# Designing a minibinder against CheW

The target is chemotaxis protein CheW from Micrococcales, possibly a single domain of it.

Target sequence: MSASTYVTFSLGEHLVGLPVERVQEVLGALPMTPVPRADRRVAGLLNLRGQVVTGLDLRARFALPPAQEDESAGTVVVRTPGGPVALVVDRIGDVIQVDGMQPPPATLTGPIRDLVRGAYVLADSLLLDVRLDAVLALDR

Starting binder sequence: SIYLFVIEPLYVGSDDVDEVELYIQQTIEHDGESYVVLKLKLVEDGEEEFDYLIHNLNNGDIYSEYSEDQEKFYELKSLAQ

A model of the two together, with the target as the first chain:
Amino acid sequence: MSASTYVTFSLGEHLVGLPVERVQEVLGALPMTPVPRADRRVAGLLNLRGQVVTGLDLRARFALPPAQEDESAGTVVVRTPGGPVALVVDRIGDVIQVDGMQPPPATLTGPIRDLVRGAYVLADSLLLDVRLDAVLALDR
Amino acid sequence: SIYLFVIEPLYVGSDDVDEVELYIQQTIEHDGESYVVLKLKLVEDGEEEFDYLIHNLNNGDIYSEYSEDQEKFYELKSLAQ
């Protein structure tokens, strides 16, 4: 009854996702304009069809090791009250339906644990449901 | 303005910058396009430094000293006072 549809993507070894209604669009790798001396979790600014949009480096946000040259291949643009924000991710995954959220796994440690609400068990993996509003709040 | 809303929050978690102020330094016209030159006053360990972003109002492109089209940034910057 209460199945949810998620846009999924990878960050290192993790499969992560957001409810589809929070996602404006998904794109490939995009050029980012570096912002001098900004927060190190900021990937830069991008021109999204004429609009200036912040790019957020999700590996850095989750305190994961930096991506290698060919690992940051996806962009997830999310809706926020302040306008769209681009999340830089390793790869775009499938859009899937899930239900039966579990608590975050006990093996999930470090800063990423505070940014995850729970997990869905899939055939071969776990899908981590991230707290999007917490991810976007860089003062935390 | 959209610049304050988008750009100043990018410094909230900066390890190096203690304070940021954003100024619209000027607008310039170049080859039929309009640009806004944004000046960032950054305070780091009590010292003020300035960085710049330049925004093309016609197509939305943004330039910084470190952008891939760095040569375009310096061309536009040279037109600003």

All structures and changes in binding described here are computed predictions, not measurements.

1. The first round puts V6I, I7A and Y66F into the binder, and predicted affinity falls sharply. In the parent (the best design so far), Val6 grazes the target, Ile7 rests on target Leu45, and Tyr66 lies against target Pro34 and Pro36. The variant cannot be placed confidently, perhaps partly because alanine covers less of Leu45. The starting design remains the parent.

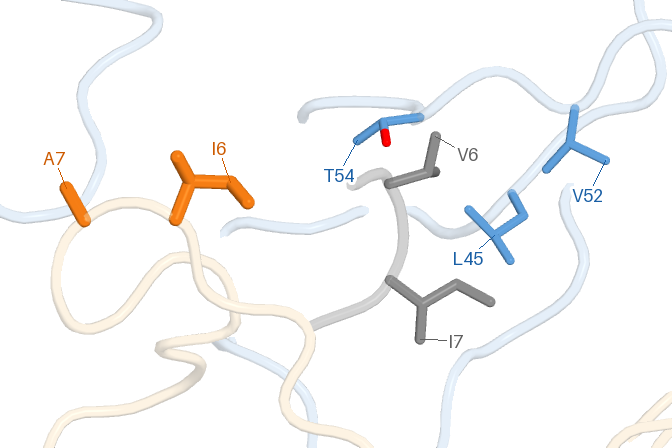
V6I and I7A on the parent's pose near target Leu45, Val52 and Thr54, with old side chains gray, new ones orange and target residues blue. Throughout, dashed lines are the polar contacts of just the one model drawn; some don't hold up in repeat predictions, and the text doesn't count them.

2. With L42V, H55Q and N59D, the design comes out far behind in the prediction. Binder positions 42 and 59 keep their contacts, but Gln55 only brushes target Val52, where histidine packed. Binder Leu10 also leaves target Leu45, and binder Ser14 loses its hydrogen bond to the target's Arg37 backbone, suggesting a wider loosening.

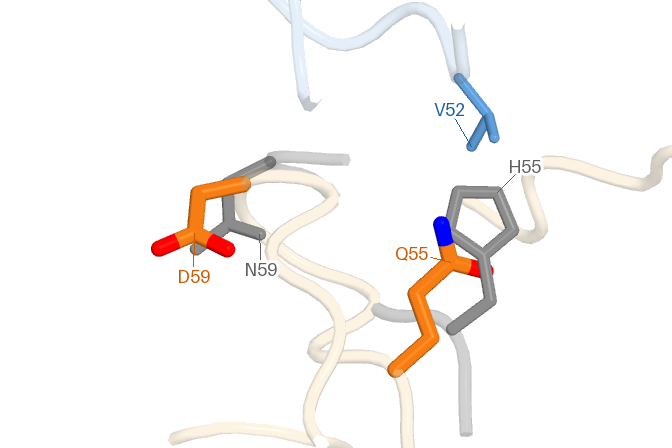
N59D and H55Q, with target Val52.

3. G60N, D61S and Y66P make the modelled interaction much weaker, leaving no reliable pose. In the parent, Gly60 skims target Asn47 and Gly50, and Asp61 hydrogen-bonds to that asparagine. Serine may be too short for this bond, while proline could distort the binder loop lying on target Pro34 and Pro36.

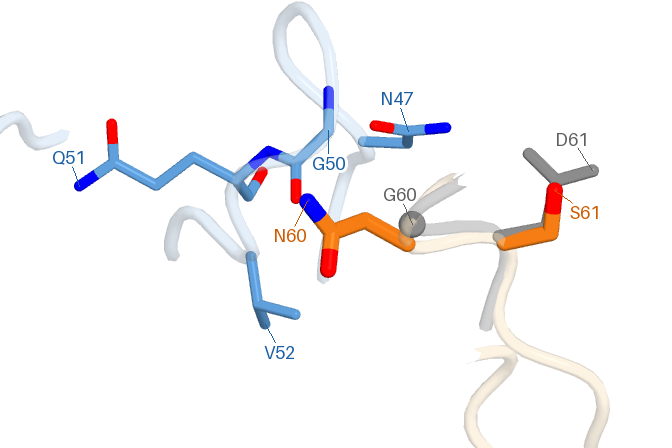
G60N and D61S on the parent's pose, near target Asn47, Gly50 and Val52.

4. L10M, Y63F and Y66F send predicted affinity steeply down, and the docking becomes uncertain. The parent's Leu10, on the first helix, nestles among target Val35, Val42, Leu45 and Thr54. Flexible methionine may fit this largely hydrophobic patch less well, although two tyrosine hydroxyls disappear at the same time.

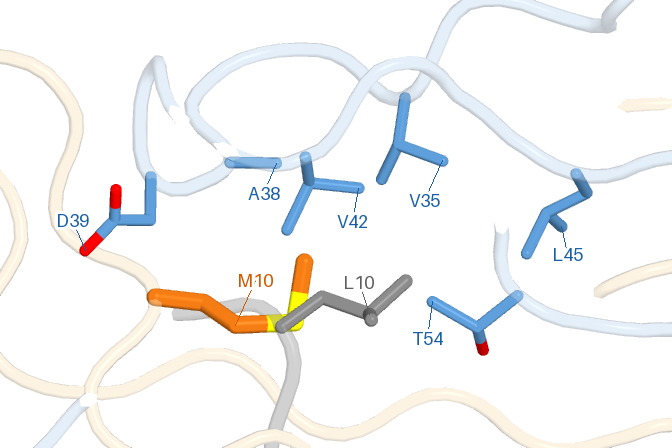
L10M among target Val35, Val42, Leu45 and Thr54.

5. Next come F5V, F50I and N59R, which finish far behind in the prediction, without a dependable pose. The parent's Phe5 has no steady target contact, Phe50 only grazes target Arg37, and Asn59 makes a backbone hydrogen bond to target Asn47. These contacts do not readily explain the loss.

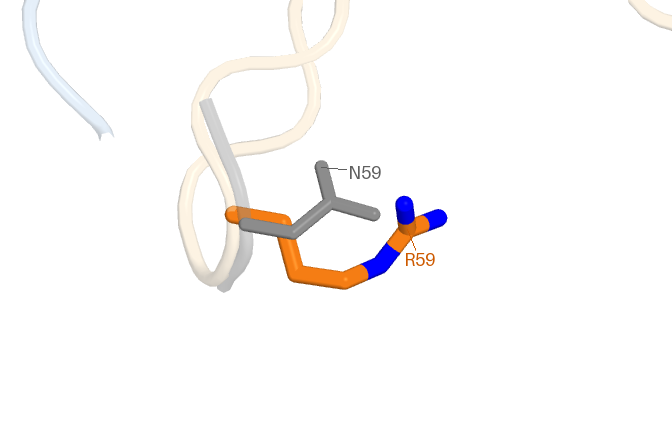
N59R on the parent's pose, with no target residue close enough to draw.

6. Under F5H, L10F and H55L, the modelled interaction gets far weaker. No trustworthy complex emerges, but the parent suggests two liabilities. Phenylalanine may be too bulky for Leu10's seat against target Val42 and Thr54, and leucine may not reproduce the packing of the His55 ring on target Val52.

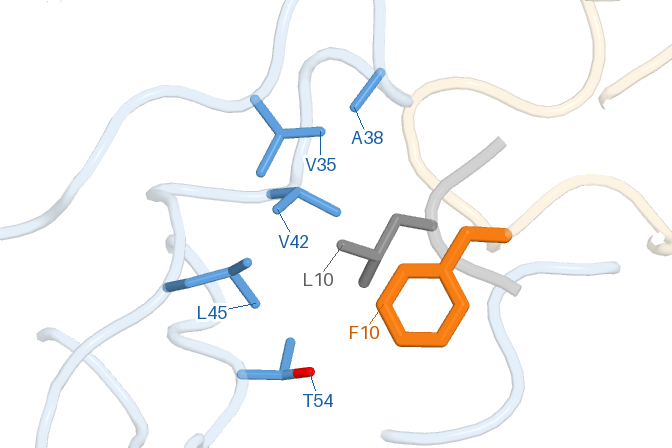
L10F on the parent's pose, among target Val35, Val42, Leu45 and Thr54.

7. Combining G13H, D51R and Y66M brings a large fall in predicted affinity and an unresolved pose. The parent's Asp51 forms a salt bridge with target Arg37, so arginine there probably turns attraction into repulsion. Histidine may also crowd the loop where the binder's Gly13 backbone bonds to target Asp39.

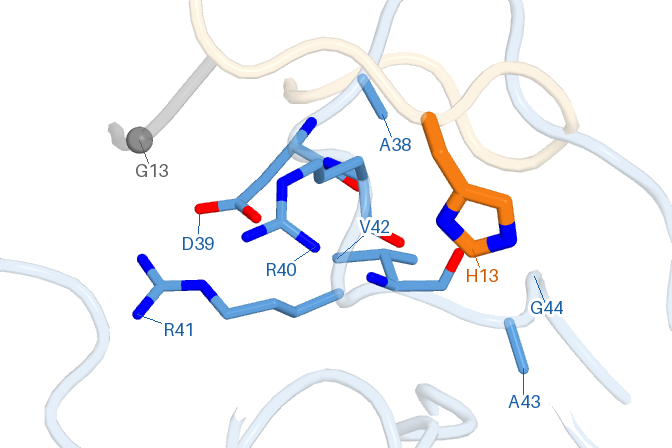
G13H on the parent's pose, beside target Ala38 through Gly44.

8. F5E, D15N and V17A leave the design far behind in the prediction, with its placement in doubt. The parent's Asp15 and Val17 merely brush target Arg40 and Arg37, respectively. Removing a negative charge near an arginine could matter, but such light contacts explain little.

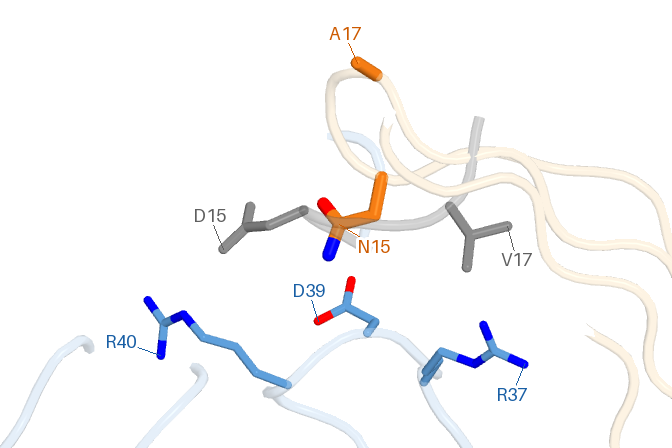
D15N and V17A on the parent's pose, near target Arg37, Asp39 and Arg40.

9. With D15G, D61T and I62V, the modelled interaction weakens greatly and no clear binding mode remains. The parent's Ile62, on the fourth strand, makes a backbone hydrogen bond to target Thr33 and packs against that residue, Leu45 and Val52. Valine, one carbon smaller, may underfill the site, and binder Asp61's bond to target Asn47 is also at risk.

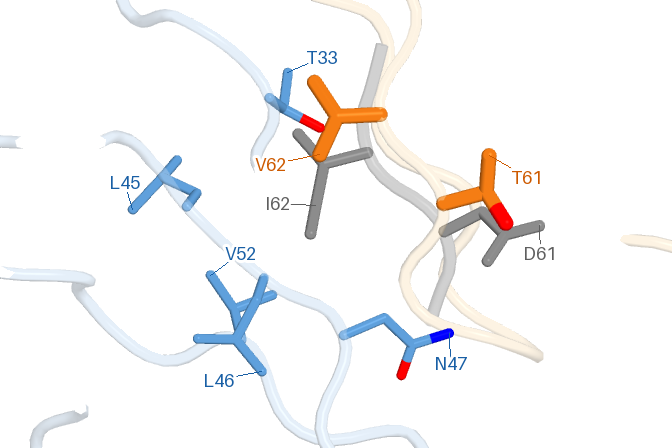
I62V and D61T on the parent's pose, with target Thr33, Leu45, Asn47 and Val52.

10. This round introduces V6L, Q25E and Y74F, and predicted affinity rises. Binder Leu6 packs against target Val52, which valine only grazed, although binder Leu10 loses contact with target Leu45. Binder positions 25 and 74 make no steady target contact before or after. Leucine's longer reach is a plausible cause, but it is not tested alone. All three substitutions pass into the new parent.

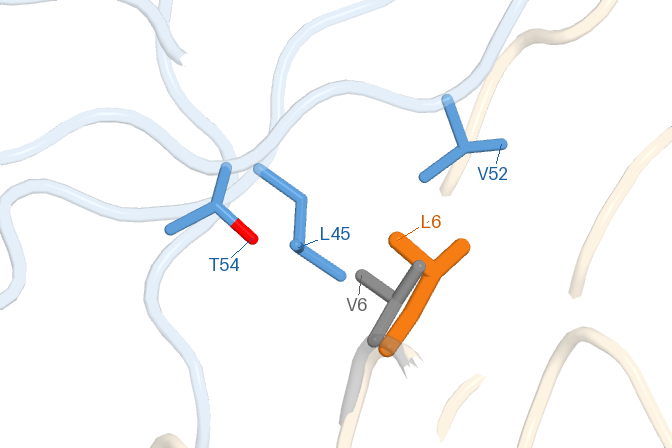
V6L beside target Leu45, Val52 and Thr54.

11. P9W, D51Q and D61S lower predicted affinity drastically, and the binder cannot be docked with confidence. The parent's Asp51 sits against target Pro36, and its Asp61 bonds to target Asn47. Losing both carboxylates may be costly, as may adding a bulky tryptophan where binder Pro9 had no steady target contact.

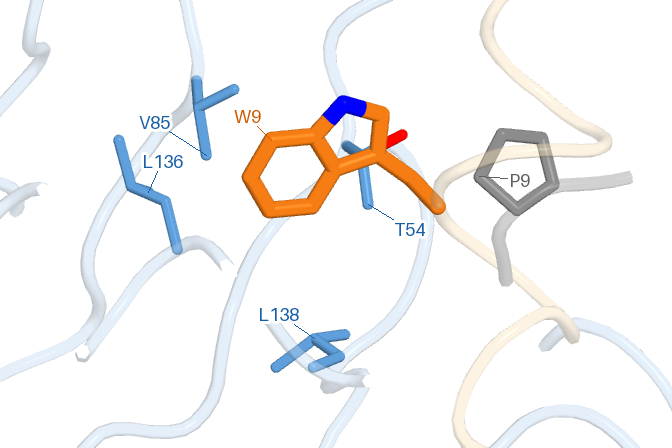
P9W with target Thr54, Val85, Leu136 and Leu138.

12. The variant carrying F5N, Y11M and V12L comes out far behind in the prediction, its pose unsettled. The parent's Tyr11 lies along target Val35 through Ala38 and bonds to the Pro36 backbone, while binder Val12 touches target Asp139. Methionine probably cannot match the ring's broad surface, and leucine may crowd the adjoining loop.

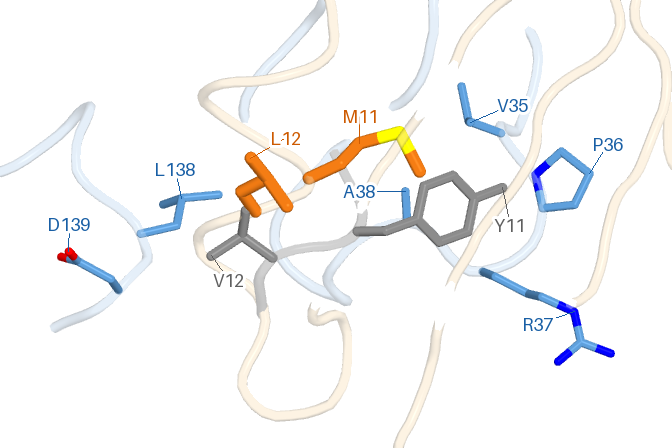
Y11M and V12L near target Val35 through Ala38, Leu138 and Asp139.

13. After S14H, D51S and Y66F, the modelled interaction is much weaker and lacks a credible pose. All three sites face one target loop in the parent, with Ser14 bonded to its Arg37 backbone and the other two against its Pro36. Histidine may not fit where a small hydroxyl approaches the backbone so closely.

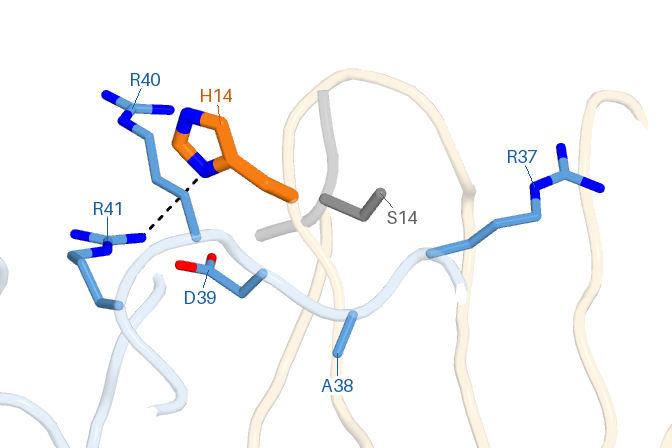
S14H beside target Arg37 through Arg41.

14. F5H, D16S and L42E produce a steep fall in predicted affinity, with no convincing placement. The parent's Leu42 packs against target Arg37, which binder Asp16 lightly touches. Glutamate might seem a natural partner for arginine, but it may sacrifice nonpolar packing and repel the binder acids already gathered there.

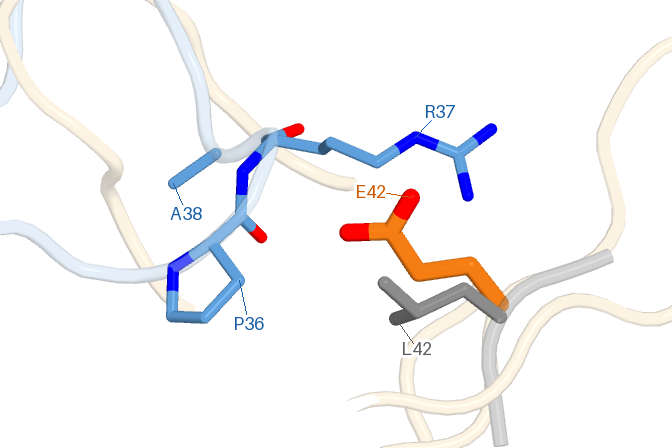
L42E on the parent's pose, near target Pro36, Arg37 and Ala38.

15. G13N, E49Y and Y63N put the design far behind in the prediction. Binder Asn13 loses glycine's backbone hydrogen bond to target Asp39 and only skims target Leu138 through Arg140. Binder Tyr49 gives up the salt bridge to target Arg37, while position 63 still grazes target Thr33. Either lost polar contact could contribute.

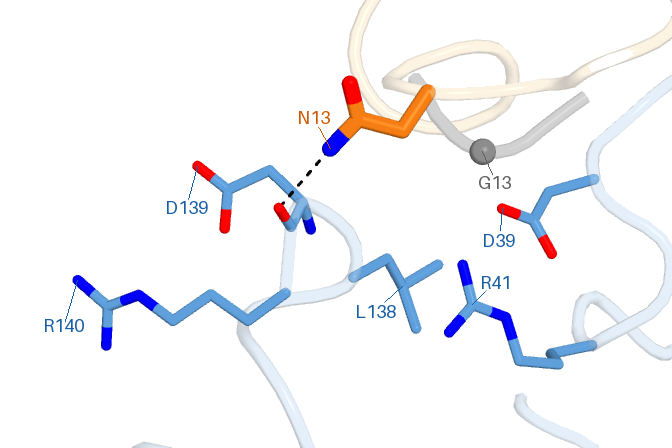
G13N with target Asp39, Leu138, Asp139 and Arg140.

16. With F5M, L53R and Y66F, predicted affinity drops heavily and the binding geometry is uncertain. The parent's Leu53 rests on target Pro36, so arginine would bring charge to a nonpolar contact, next to the target's own Arg37. Y66F again appears only alongside other substitutions, leaving its own effect unknown.

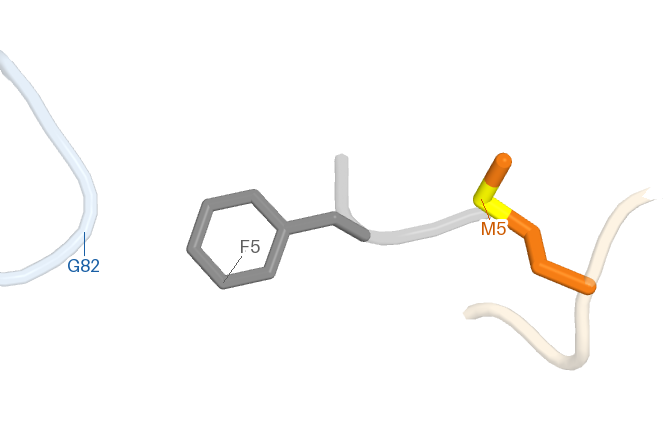
F5M on the parent's pose, near target Gly82.

17. L4N, V12A and I24S make the modelled interaction stronger. Binder Ala12 touches target Leu138 where valine met Asp139, while positions 4 and 24 still lack steady target contacts. Binder Leu10 and Leu53 gain packing on target Leu45, and binder His55 bonds to the target's Gly50 backbone. In exchange, binder Leu10 and Tyr11 leave target Val35, and Tyr11 loses its bond to target Pro36. The smaller alanine may let the binder resettle, though no substitution is isolated. This variant becomes the parent.

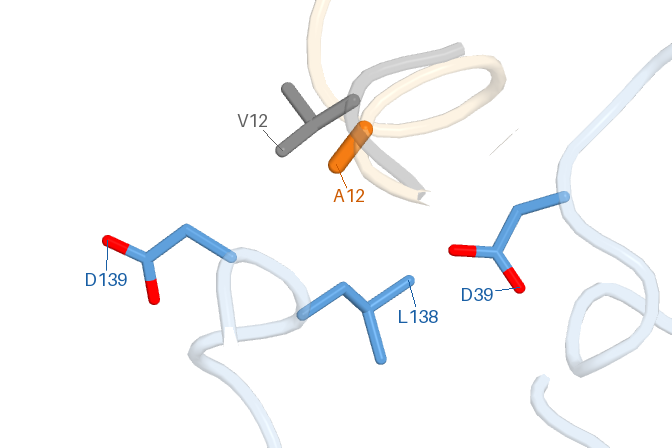
V12A near target Asp39, Leu138 and Asp139.

18. L10F, E44F and L53F cause predicted affinity to fall a long way. Binder Phe10 and Phe53 both reach target Val35, but Phe10 loses target Val42 and Thr54, and binder Phe44 trades a salt bridge with target Arg37 for packing. Binder Ser14 and Asp15 also lose their links to target Arg37 and Arg40. The added packing and a restored hydrogen bond from binder Tyr11 apparently cannot compensate.

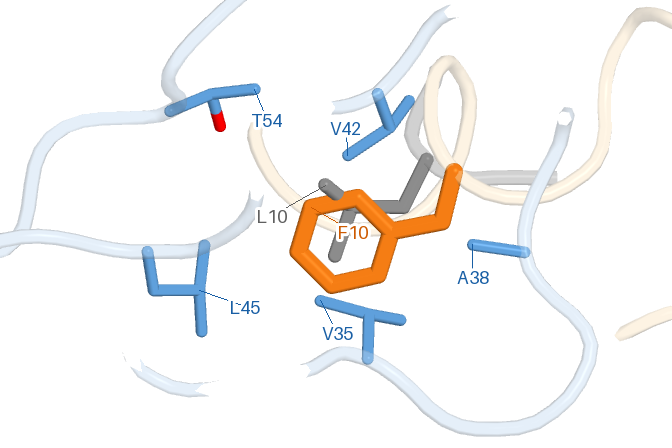
L10F among target Val35, Val42, Leu45 and Thr54.

19. With Y11F, D15E and E49D, predicted affinity is essentially unchanged. Binder Glu15 and Asp49 keep the salt bridges to target Arg40 and Arg37, respectively. Binder Phe11 still lies on target Arg37 and Ala38 and, like binder Leu10, picks up target Val35. Preserving the ring and the charges seems sufficient here, and the parent is retained.

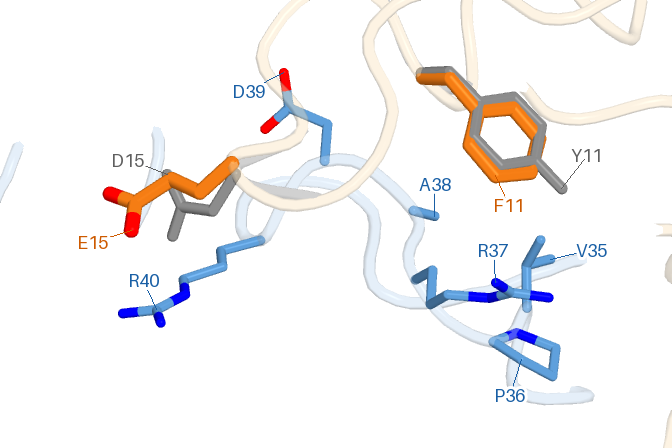
Y11F and D15E beside target Val35 through Arg40.

The best design is the one from round 17, which carries L4N, V6L, V12A, I24S, Q25E and Y74F. It comes out far ahead of the start in the prediction, with a confidently modelled interface.

Final binder sequence: SIYNFLIEPLYAGSDDVDEVELYSEQTIEHDGESYVVLKLKLVEDGEEEFDYLIHNLNNGDIYSEYSEDQEKFFELKSLAQ

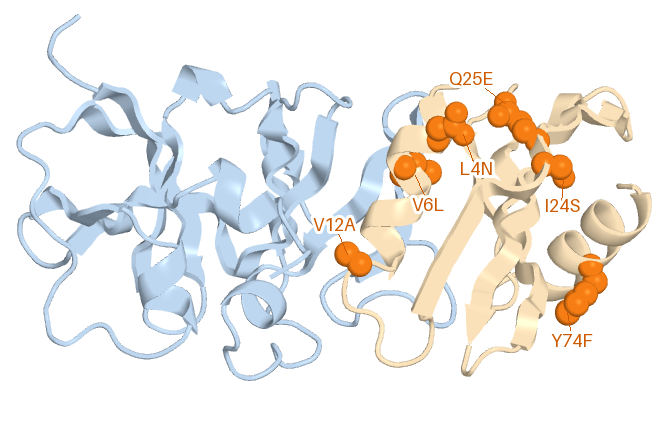
The final complex, with the target pale blue, the binder pale orange and side chains that differ from the start as orange spheres.

The predictions favor aliphatic side chains over the target's Val42, Leu45, Val52 and Thr54, supplied by binder Leu6, Leu10, Leu53 and Ile62, with His55 alongside. They also favor acids at binder positions 44, 49 and 51 around target Arg37, and at 15 opposite target Arg40. Aspartate and glutamate both appear acceptable at 15 and 49.

Along the target's loop from Thr33 to Asp39, the favored design uses aromatic rings at binder positions 11 and 66, and hydrogen bonds involving backbone atoms at Leu10, Gly13, Ser14, Ile62 and Ser64. It keeps binder positions 12 to 14 small.

The predictions argue against replacing binder Leu10, enlarging Gly13 or Ser14, trimming Ile62, or removing negative charge around target Arg37. Because the substitutions always come in groups, each of these preferences remains an inference.